# Editing a nanobody against an Xre family transcriptional regulator

The target is an Xre family transcriptional regulator from Monoglobus pectinilyticus.

Target sequence: MINKNNQQIIKTVLSEILLSKRKEYKLTQEAMAHKCHITCRSYVNLENAVSIPSTPTFINILIICDIDPGEFIKKLKNAGDYT

Starting nanobody, numbered sequentially along the chain: QVQLVESGGGLVQAGGSLRLSCAVSGRTGGILGMGWFRQAPGKEREFVATISRVLGRKLYADSVKGRFTISRDTAKNMVFLQMNSLKIEDTALYYCAVSRVPVTDDEDPVEAMNYWGQGTQVTVSS

Folding the sequences together gives this model.
């Protein structure tokens, strides 16, 4: 069940993974947004843990950035244990 | 709404070591970065080291790389700074700080911090 605490955990985990990927690719936030086919403002909001993406946007990000969904879920479970 | 309490400062001879601790309490949900900063007399507060909440990604100031190690104990909400091979120029008031945004090398980490501790003095003597 996703509640306010789970939403914050999702924002946090996605934010850190996106930041990690962007630095790996050596891209600006604008270039990363272009790669993910979203606006720069939308990407910045994701990277700063301000928003949760829509399901289609999230799936596109996983595919485009080569993010393993299993590892994402694992990090969600671990982050939940800390809060 | 976040409380930060530093400890472990003191007087140490050059070449010595100290371990700083920071206890973080209060509304800690949404904290994304944690770190150590310092301010020497007559100088601006400067970034020393940061660690991210989820991935444990670490950033260090060039002046401390190889000598200082940041770490955390997530179960106890604690952040540590192991300072080895201390130099006289490491003398400063050391602050623990946390952010609600990710800390990156795109900007000065000082600008990202939302909550600051009161600081603990580290004095390195010859």
């Amino acid at each position: 069940m996703i509640n306010k605490n789970n939403q914050q955990i999702i924002k946090t985990v996605l934010s850190e993974i996106l930041l990690s990927k962007r630095k790996e690719y050596k891209l600006t936030q604008e270039a990363m947004a272009h790669k993910c086919h979203i606006t720069c403002r939308s990407y910045v909001n994701l990277e700063n843990a301000v928003s949760i993406p829509s399901t289609p946007t999230f799936i596109n990000i996983l595919i485009i950035c080569d993010i393993d969904p299993g590892e994402f879920i694992k990090k969600l479970k671990n982050a939940g244990d800390y809060t | 709404q976040v409380q930060l309490v530093e400890s472990g400062g003191g007087l140490v001879q050059a070449g010595g070591s100290l371990r700083l601790s920071c206890a973080v309490s209060g509304r800690t949900g949404g904290i994304l970065g944690m770190g150590w900063f310092r301010q020497a007399p007559g100088k601006e507060r400067e970034f020393v080291a940061t660690i991210s909440r989820v991935l444990g990604r670490k950033l260090y100031a060039d002046s401390v790389k190889g000598r200082f190690t940041i770490s955390r104990d997530t179960a106890k909400n604690m952040v540590f700074l192991q300072m080895n091979s201390l130099k006289i120029e490491d003398t400063a008031l050391y602050y623990c700080a946390v952010s609600r945004v990710p800390v990156t090398d795109d900007e000065d980490p000082v600008e990202a911090m939302n909550y600051w501790g009161q600081g603990t003095q580290v004095t390195v003597s010859s």

All structures and binding outcomes here are computed rather than measured.

## G29F, L32S and E107Y

Here's the deal with G29F, L32S and E107Y: the variant is predicted to bind far better, and becomes the running best. In CDR1, Phe29 reaches the target's Asn5, Gln8 and Thr83, where glycine had no steady contact. Ser32 trades leucine's contact with target Thr12 for a hydrogen bond to Glu16. CDR3 position 107 makes no lasting contact before or after. The CDR1 changes are plausible contributors, though neither is isolated.

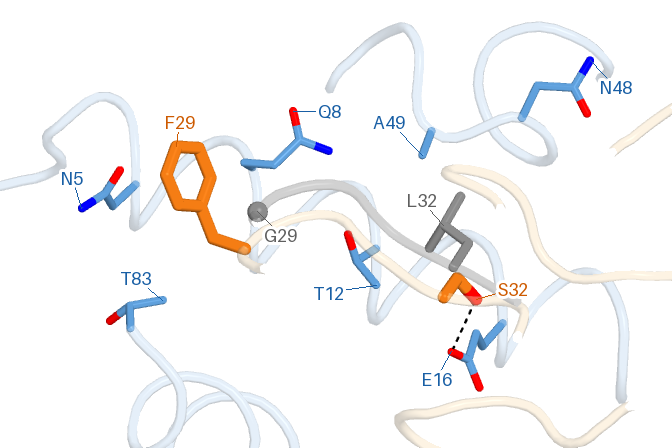
L32S and G29F near target Asn5, Gln8, Thr12, Glu16 and Thr83, with old side chains gray, new ones orange and target residues blue. These views use one predicted model apiece and draw its polar contacts as dashes; the description keeps to bonds found in a majority of the models.

## D106N

On this prediction, D106N would make binding far weaker. Asp106 in CDR3 forms salt bridges with the target's Arg22 and Lys23, and with asparagine there, no reliable pose emerges. The side chains are similar in shape, so the negative charge probably matters, despite the target's nearby Glu47.

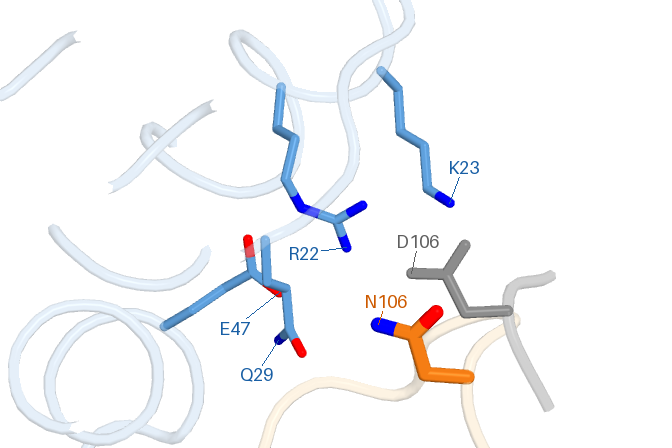
D106N with target Arg22, Lys23 and Glu47.

## V54I

Carrying V54I, the binder is predicted to bind better, making this the running best. In CDR2, Ile54 keeps valine's contacts with target Val13, Glu16 and Lys75, including a backbone hydrogen bond to Glu16, and also reaches Thr12. Its extra methyl group seems to fill the space more snugly. The binder's Phe29 also picks up target Ile9.

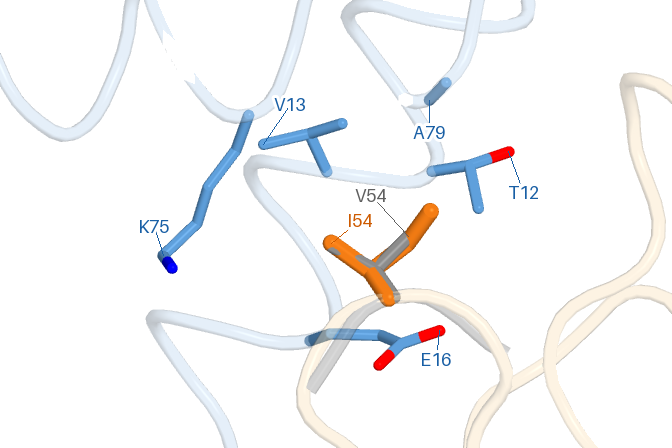
V54I among target Thr12, Val13, Glu16 and Lys75.

## S52T

The S52T variant is expected to bind about the same, so it is set aside. Threonine preserves this CDR2 position's hydroxyl and its hydrogen bond to target Glu16. It also nestles against that residue, to no clear benefit.

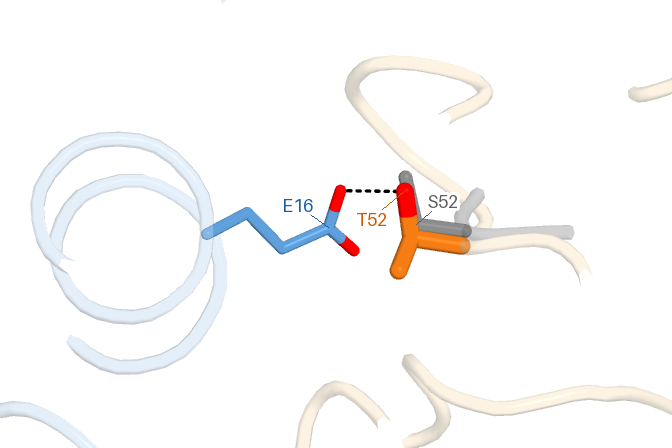
S52T beside target Glu16.

## R57Y

On this prediction, R57Y would weaken binding sharply. Arg57 in CDR2 only grazes the target's Leu19 and Lys23, while tyrosine rests against Leu19. The contacts don't explain so large a loss.

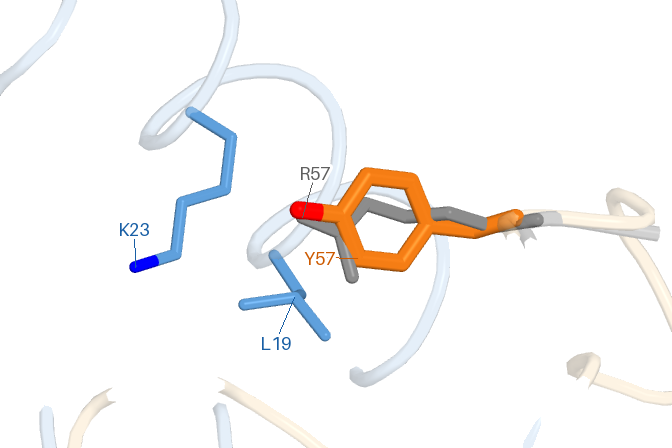
R57Y with target Leu19 and Lys23.

## G30Y, L55E and V103F

With G30Y, L55E and V103F, predicted binding is far worse, and the complex has no dependable pose. Leu55 in CDR2 lies against target Glu16, Ile17 and Lys75, so a glutamate there may repel Glu16. The other edits add bulky rings where the binder only brushed the target, and could also be responsible.

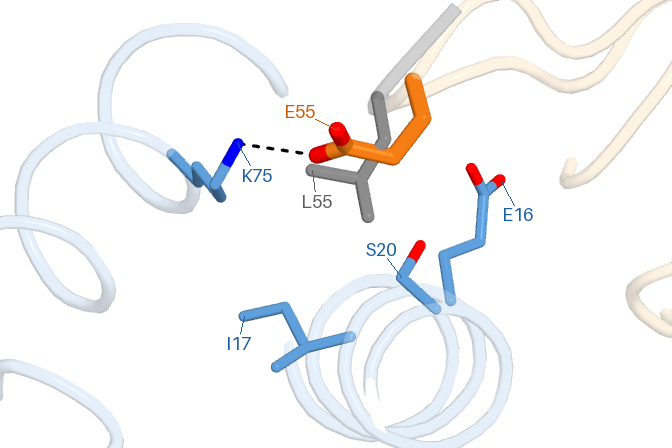
L55E near target Glu16, Ile17 and Lys75.

## R27M, I54V and V103A

Here's how R27M, I54V and V103A fare: the model expects weaker binding. Returning to Val54 gives up target Thr12, consistent with the earlier gain from isoleucine. Position 27 stays off the interface, and Ala103 skims target Leu19 as valine did. The binder's Pro102 also loses Ser15, and its Thr104 loses a hydrogen bond to Lys23, so the cost may be shared.

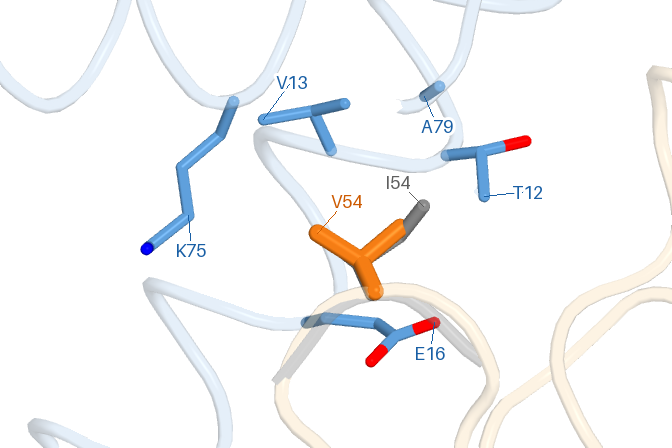
I54V among target Thr12, Val13, Glu16 and Lys75.

## G30Q, I54T and D106N

Together, G30Q, I54T and D106N would make predicted binding far weaker, with no trustworthy pose. D106N did that alone, so removing the charge facing target Arg22 and Lys23 could be enough. That masks any effect of a longer residue 30 or a smaller, more polar residue 54.

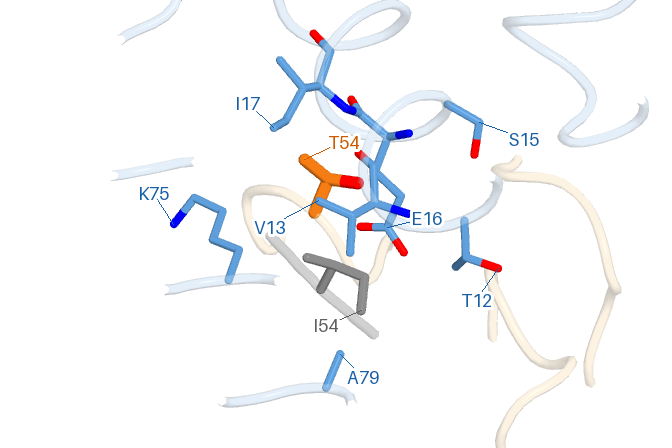
I54T, laid onto the earlier design's pose, near target Thr12, Val13, Glu16 and Lys75.

## G30S, R53L and G56V

Carrying G30S, R53L and G56V, the binder is predicted to fall far below the running best, and its placement is uncertain. Arg53 hydrogen-bonds to target Glu16 through its backbone, which leucine could in principle do too. Gly56 sits just beside Glu16, and valine there might distort CDR2, but no edit can be singled out.

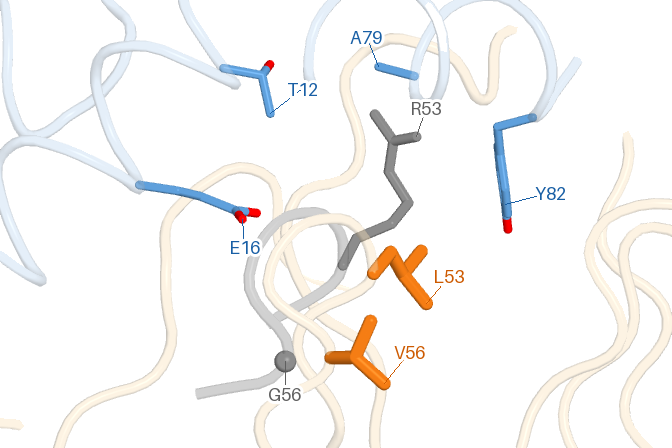
R53L and G56V near target Thr12, Glu16 and Ala79.

## G30Q, S32F, R53K and R57E

The variant with G30Q, S32F, R53K and R57E is expected to bind far worse, and finds no convincing pose. Phe32 replaces the hydroxyl that bonded to target Glu16 with a large ring, a plausible problem. Lys53 conserves its charge, Glu57 reverses it and Gln30 adds bulk, so there are other candidates.

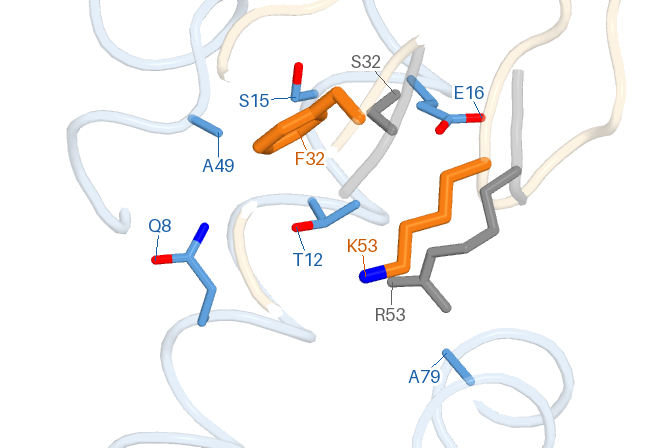
S32F and R53K near target Thr12, Ser15 and Glu16.

## F29L, I54D, L55H and D106W

On this prediction, F29L, I54D, L55H and D106W would make binding far weaker. The model cannot place this variant with confidence. Trp106 cannot form the salt bridges to target Arg22 and Lys23, and Asp54 puts a negative charge by Glu16. Positions 29 and 55 lose established packing side chains too, leaving several possible causes.

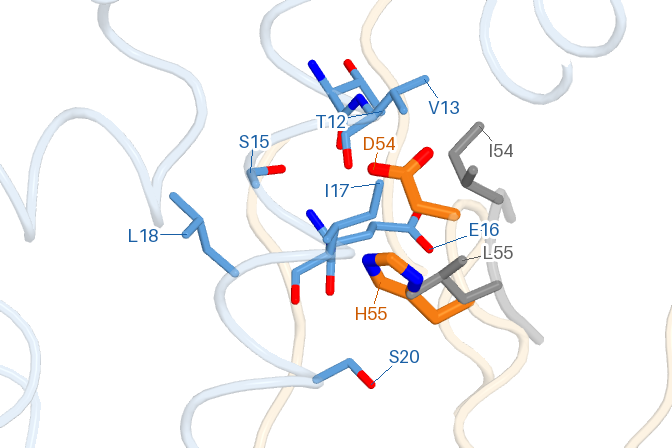
I54D and L55H, laid onto the earlier design's pose, near target Val13, Glu16 and Ile17.

## T104S

With T104S, the binder is predicted to match the running best, which stays in place. Serine keeps this CDR3 position against target Leu19 but drops threonine's hydrogen bond to Lys23. That bond appears dispensable.

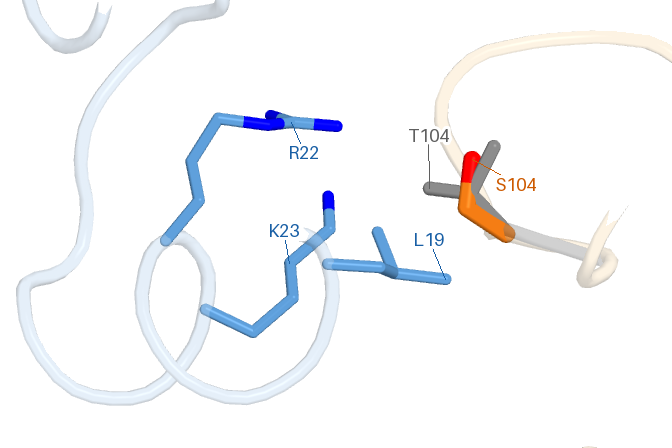
T104S with target Leu19, Arg22 and Lys23.

## F29N, S52N, R53Q and I54Y

Here's the deal with F29N, S52N, R53Q and I54Y: modelled binding is far worse. Asn29 only brushes the target's Asn5, Gln8 and Ile9, which phenylalanine covered, and Asn52 loses the hydrogen bond to Glu16. Gln53 and Tyr54 keep their backbone bonds to Glu16, though Tyr54 swaps Lys75 for Ala79. The losses at 29 and 52 may contribute, but neither is isolated.

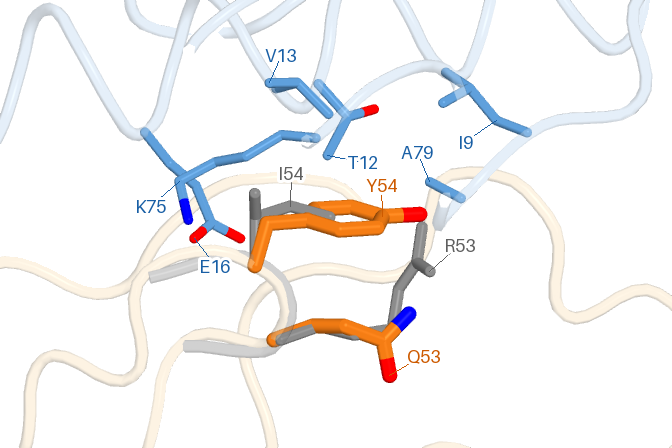
I54Y and R53Q near target Thr12, Val13, Glu16, Lys75 and Ala79.

## S52T, V101R, T104S and E111A

On this prediction, S52T, V101R, T104S and E111A would strengthen binding, and all are carried into the running best. Thr52 and Ser104 make the same contacts as when each was neutral alone, which points to the other edits or the combination. In CDR3, Arg101 meets target Asn48 as valine did, and position 111 stays off the interface. The gains may be indirect: the binder's Tyr107 now hydrogen-bonds to Gln29 and Asn48, and its Arg57 settles against Leu19.

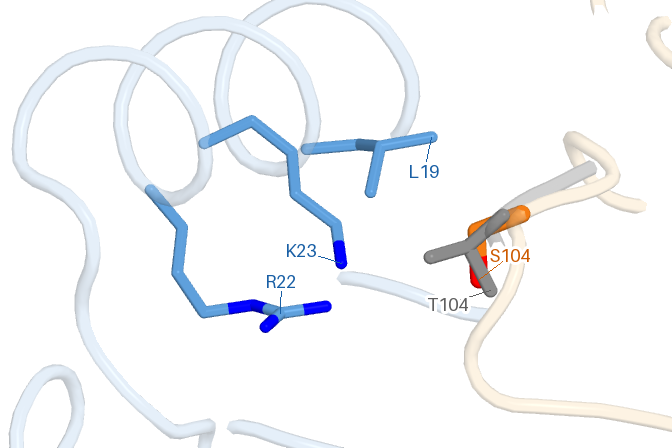
T104S with target Leu19, Arg22 and Lys23.

## F29A, S32N, R101W and D105I

Carrying F29A, S32N, R101W and D105I, the binder is expected to bind far worse, with no reliable pose. Ala29 removes the ring that lay on target Asn5 and Ile9, and Ile105 cannot keep aspartate's salt bridge to Lys23. The side chains facing target Glu16 and Asn48 also grow, so the cause stays open.

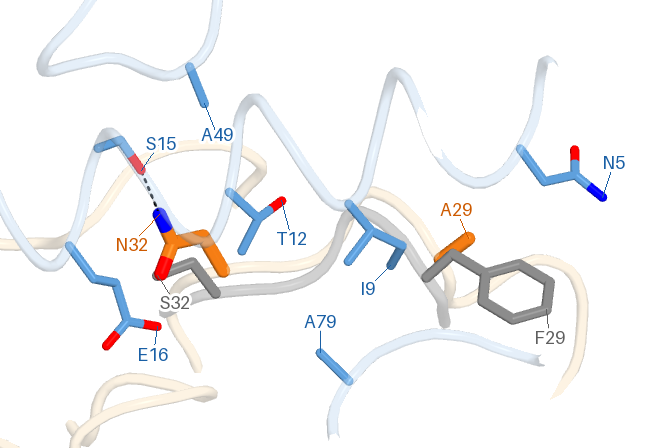
F29A and S32N near target Asn5, Ile9, Thr12 and Glu16.

## F29L, L55Q, V103I and S104A

The variant with F29L, L55Q, V103I and S104A is predicted to bind far worse. Gln55 gains a hydrogen bond to target Lys75 but loses leucine's hydrophobic contact with Ile17, possibly a poor trade. Leu29 still reaches target Asn5 and Ile9, and contacts at 103 and 104 are unchanged. The binder's Ile54 and Tyr107 also let go of Thr12 and Gln29, respectively.

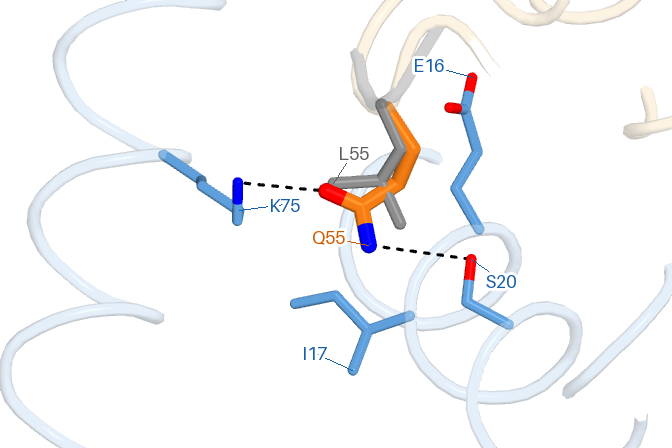
L55Q near target Glu16, Ile17 and Lys75.

## S32E

On this prediction, S32E would make binding much weaker. Glutamate touches target Thr12 and Glu16, but replaces serine's hydrogen bond to Glu16 with a like charge beside it. Repulsion probably adds to the lost bond, and a preference for a small hydroxyl fits the other variants at this position.

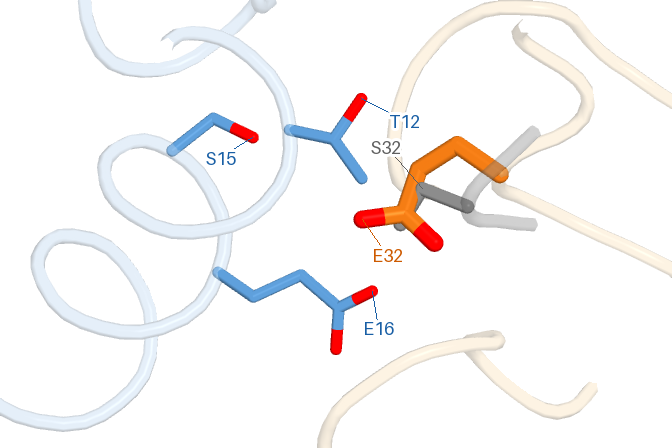
S32E with target Thr12, Ser15 and Glu16.

## G30I, K58T and R100K

With G30I, K58T and R100K, predicted binding is about level with the running best, so these edits are left behind. Ile30 makes firmer contact with target Gln8, position 58 stays out of contact, and Lys100 remains marginal near Ala49. Position 30 can evidently hold more than glycine, so its edits need not explain the earlier losses.

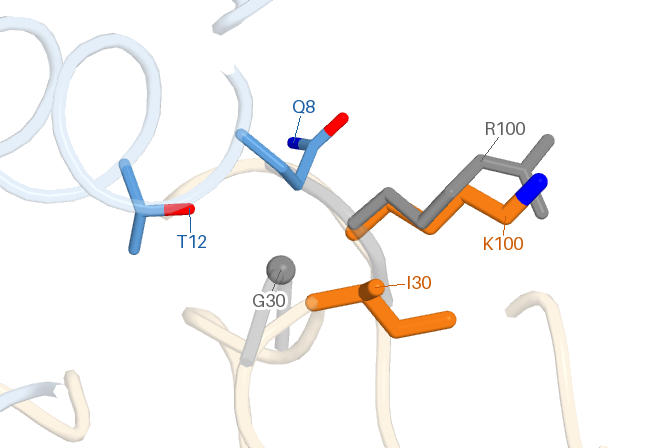
G30I and R100K, with target Gln8 and Thr12.

## What this target wants

The best design overall carries G29F, L32S, S52T, V54I, V101R, T104S, E107Y and E111A. It has a confidently modelled interface and is predicted to bind far better than the start.

Final sequence: QVQLVESGGGLVQAGGSLRLSCAVSGRTFGISGMGWFRQAPGKEREFVATITRILGRKLYADSVKGRFTISRDTAKNMVFLQMNSLKIEDTALYYCAVSRRPVSDDYDPVAAMNYWGQGTQVTVSS

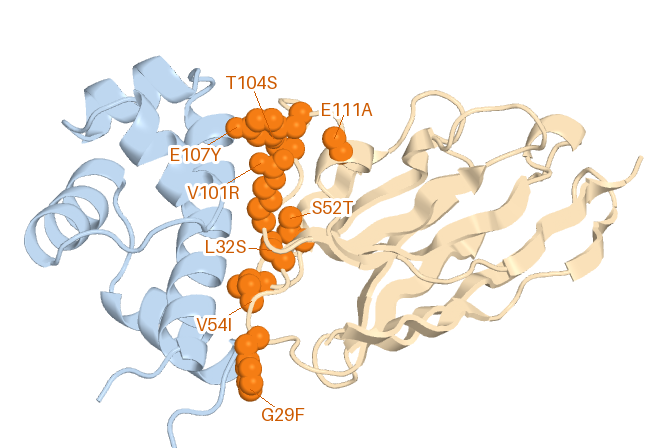
The final complex, with the target pale blue, the binder pale orange and side chains that differ from the start as orange spheres.

The predictions favor surrounding the target's Glu16 with hydrogen bond donors: serine at binder position 32, serine or threonine at 52, and the backbone of 53 to 55. They also favor hydrophobic packing, with Ile54 against target Thr12 and Val13, Leu55 against Ile17, and Phe29 against Asn5 and Ile9. Of those packing residues, only Ile54 is tested alone.

In CDR3, they favor aspartates at 105 and 106 facing the target's basic Arg22 and Lys23, with the evidence strongest for 106. Pro102 and a small residue at 104 cover target Leu19, while Arg101 and Tyr107 meet Asn48.

The clearest things to avoid are neutralizing Asp106, placing an acid at 32 beside target Glu16, and replacing Arg57 with tyrosine, even though that arginine's contacts look modest.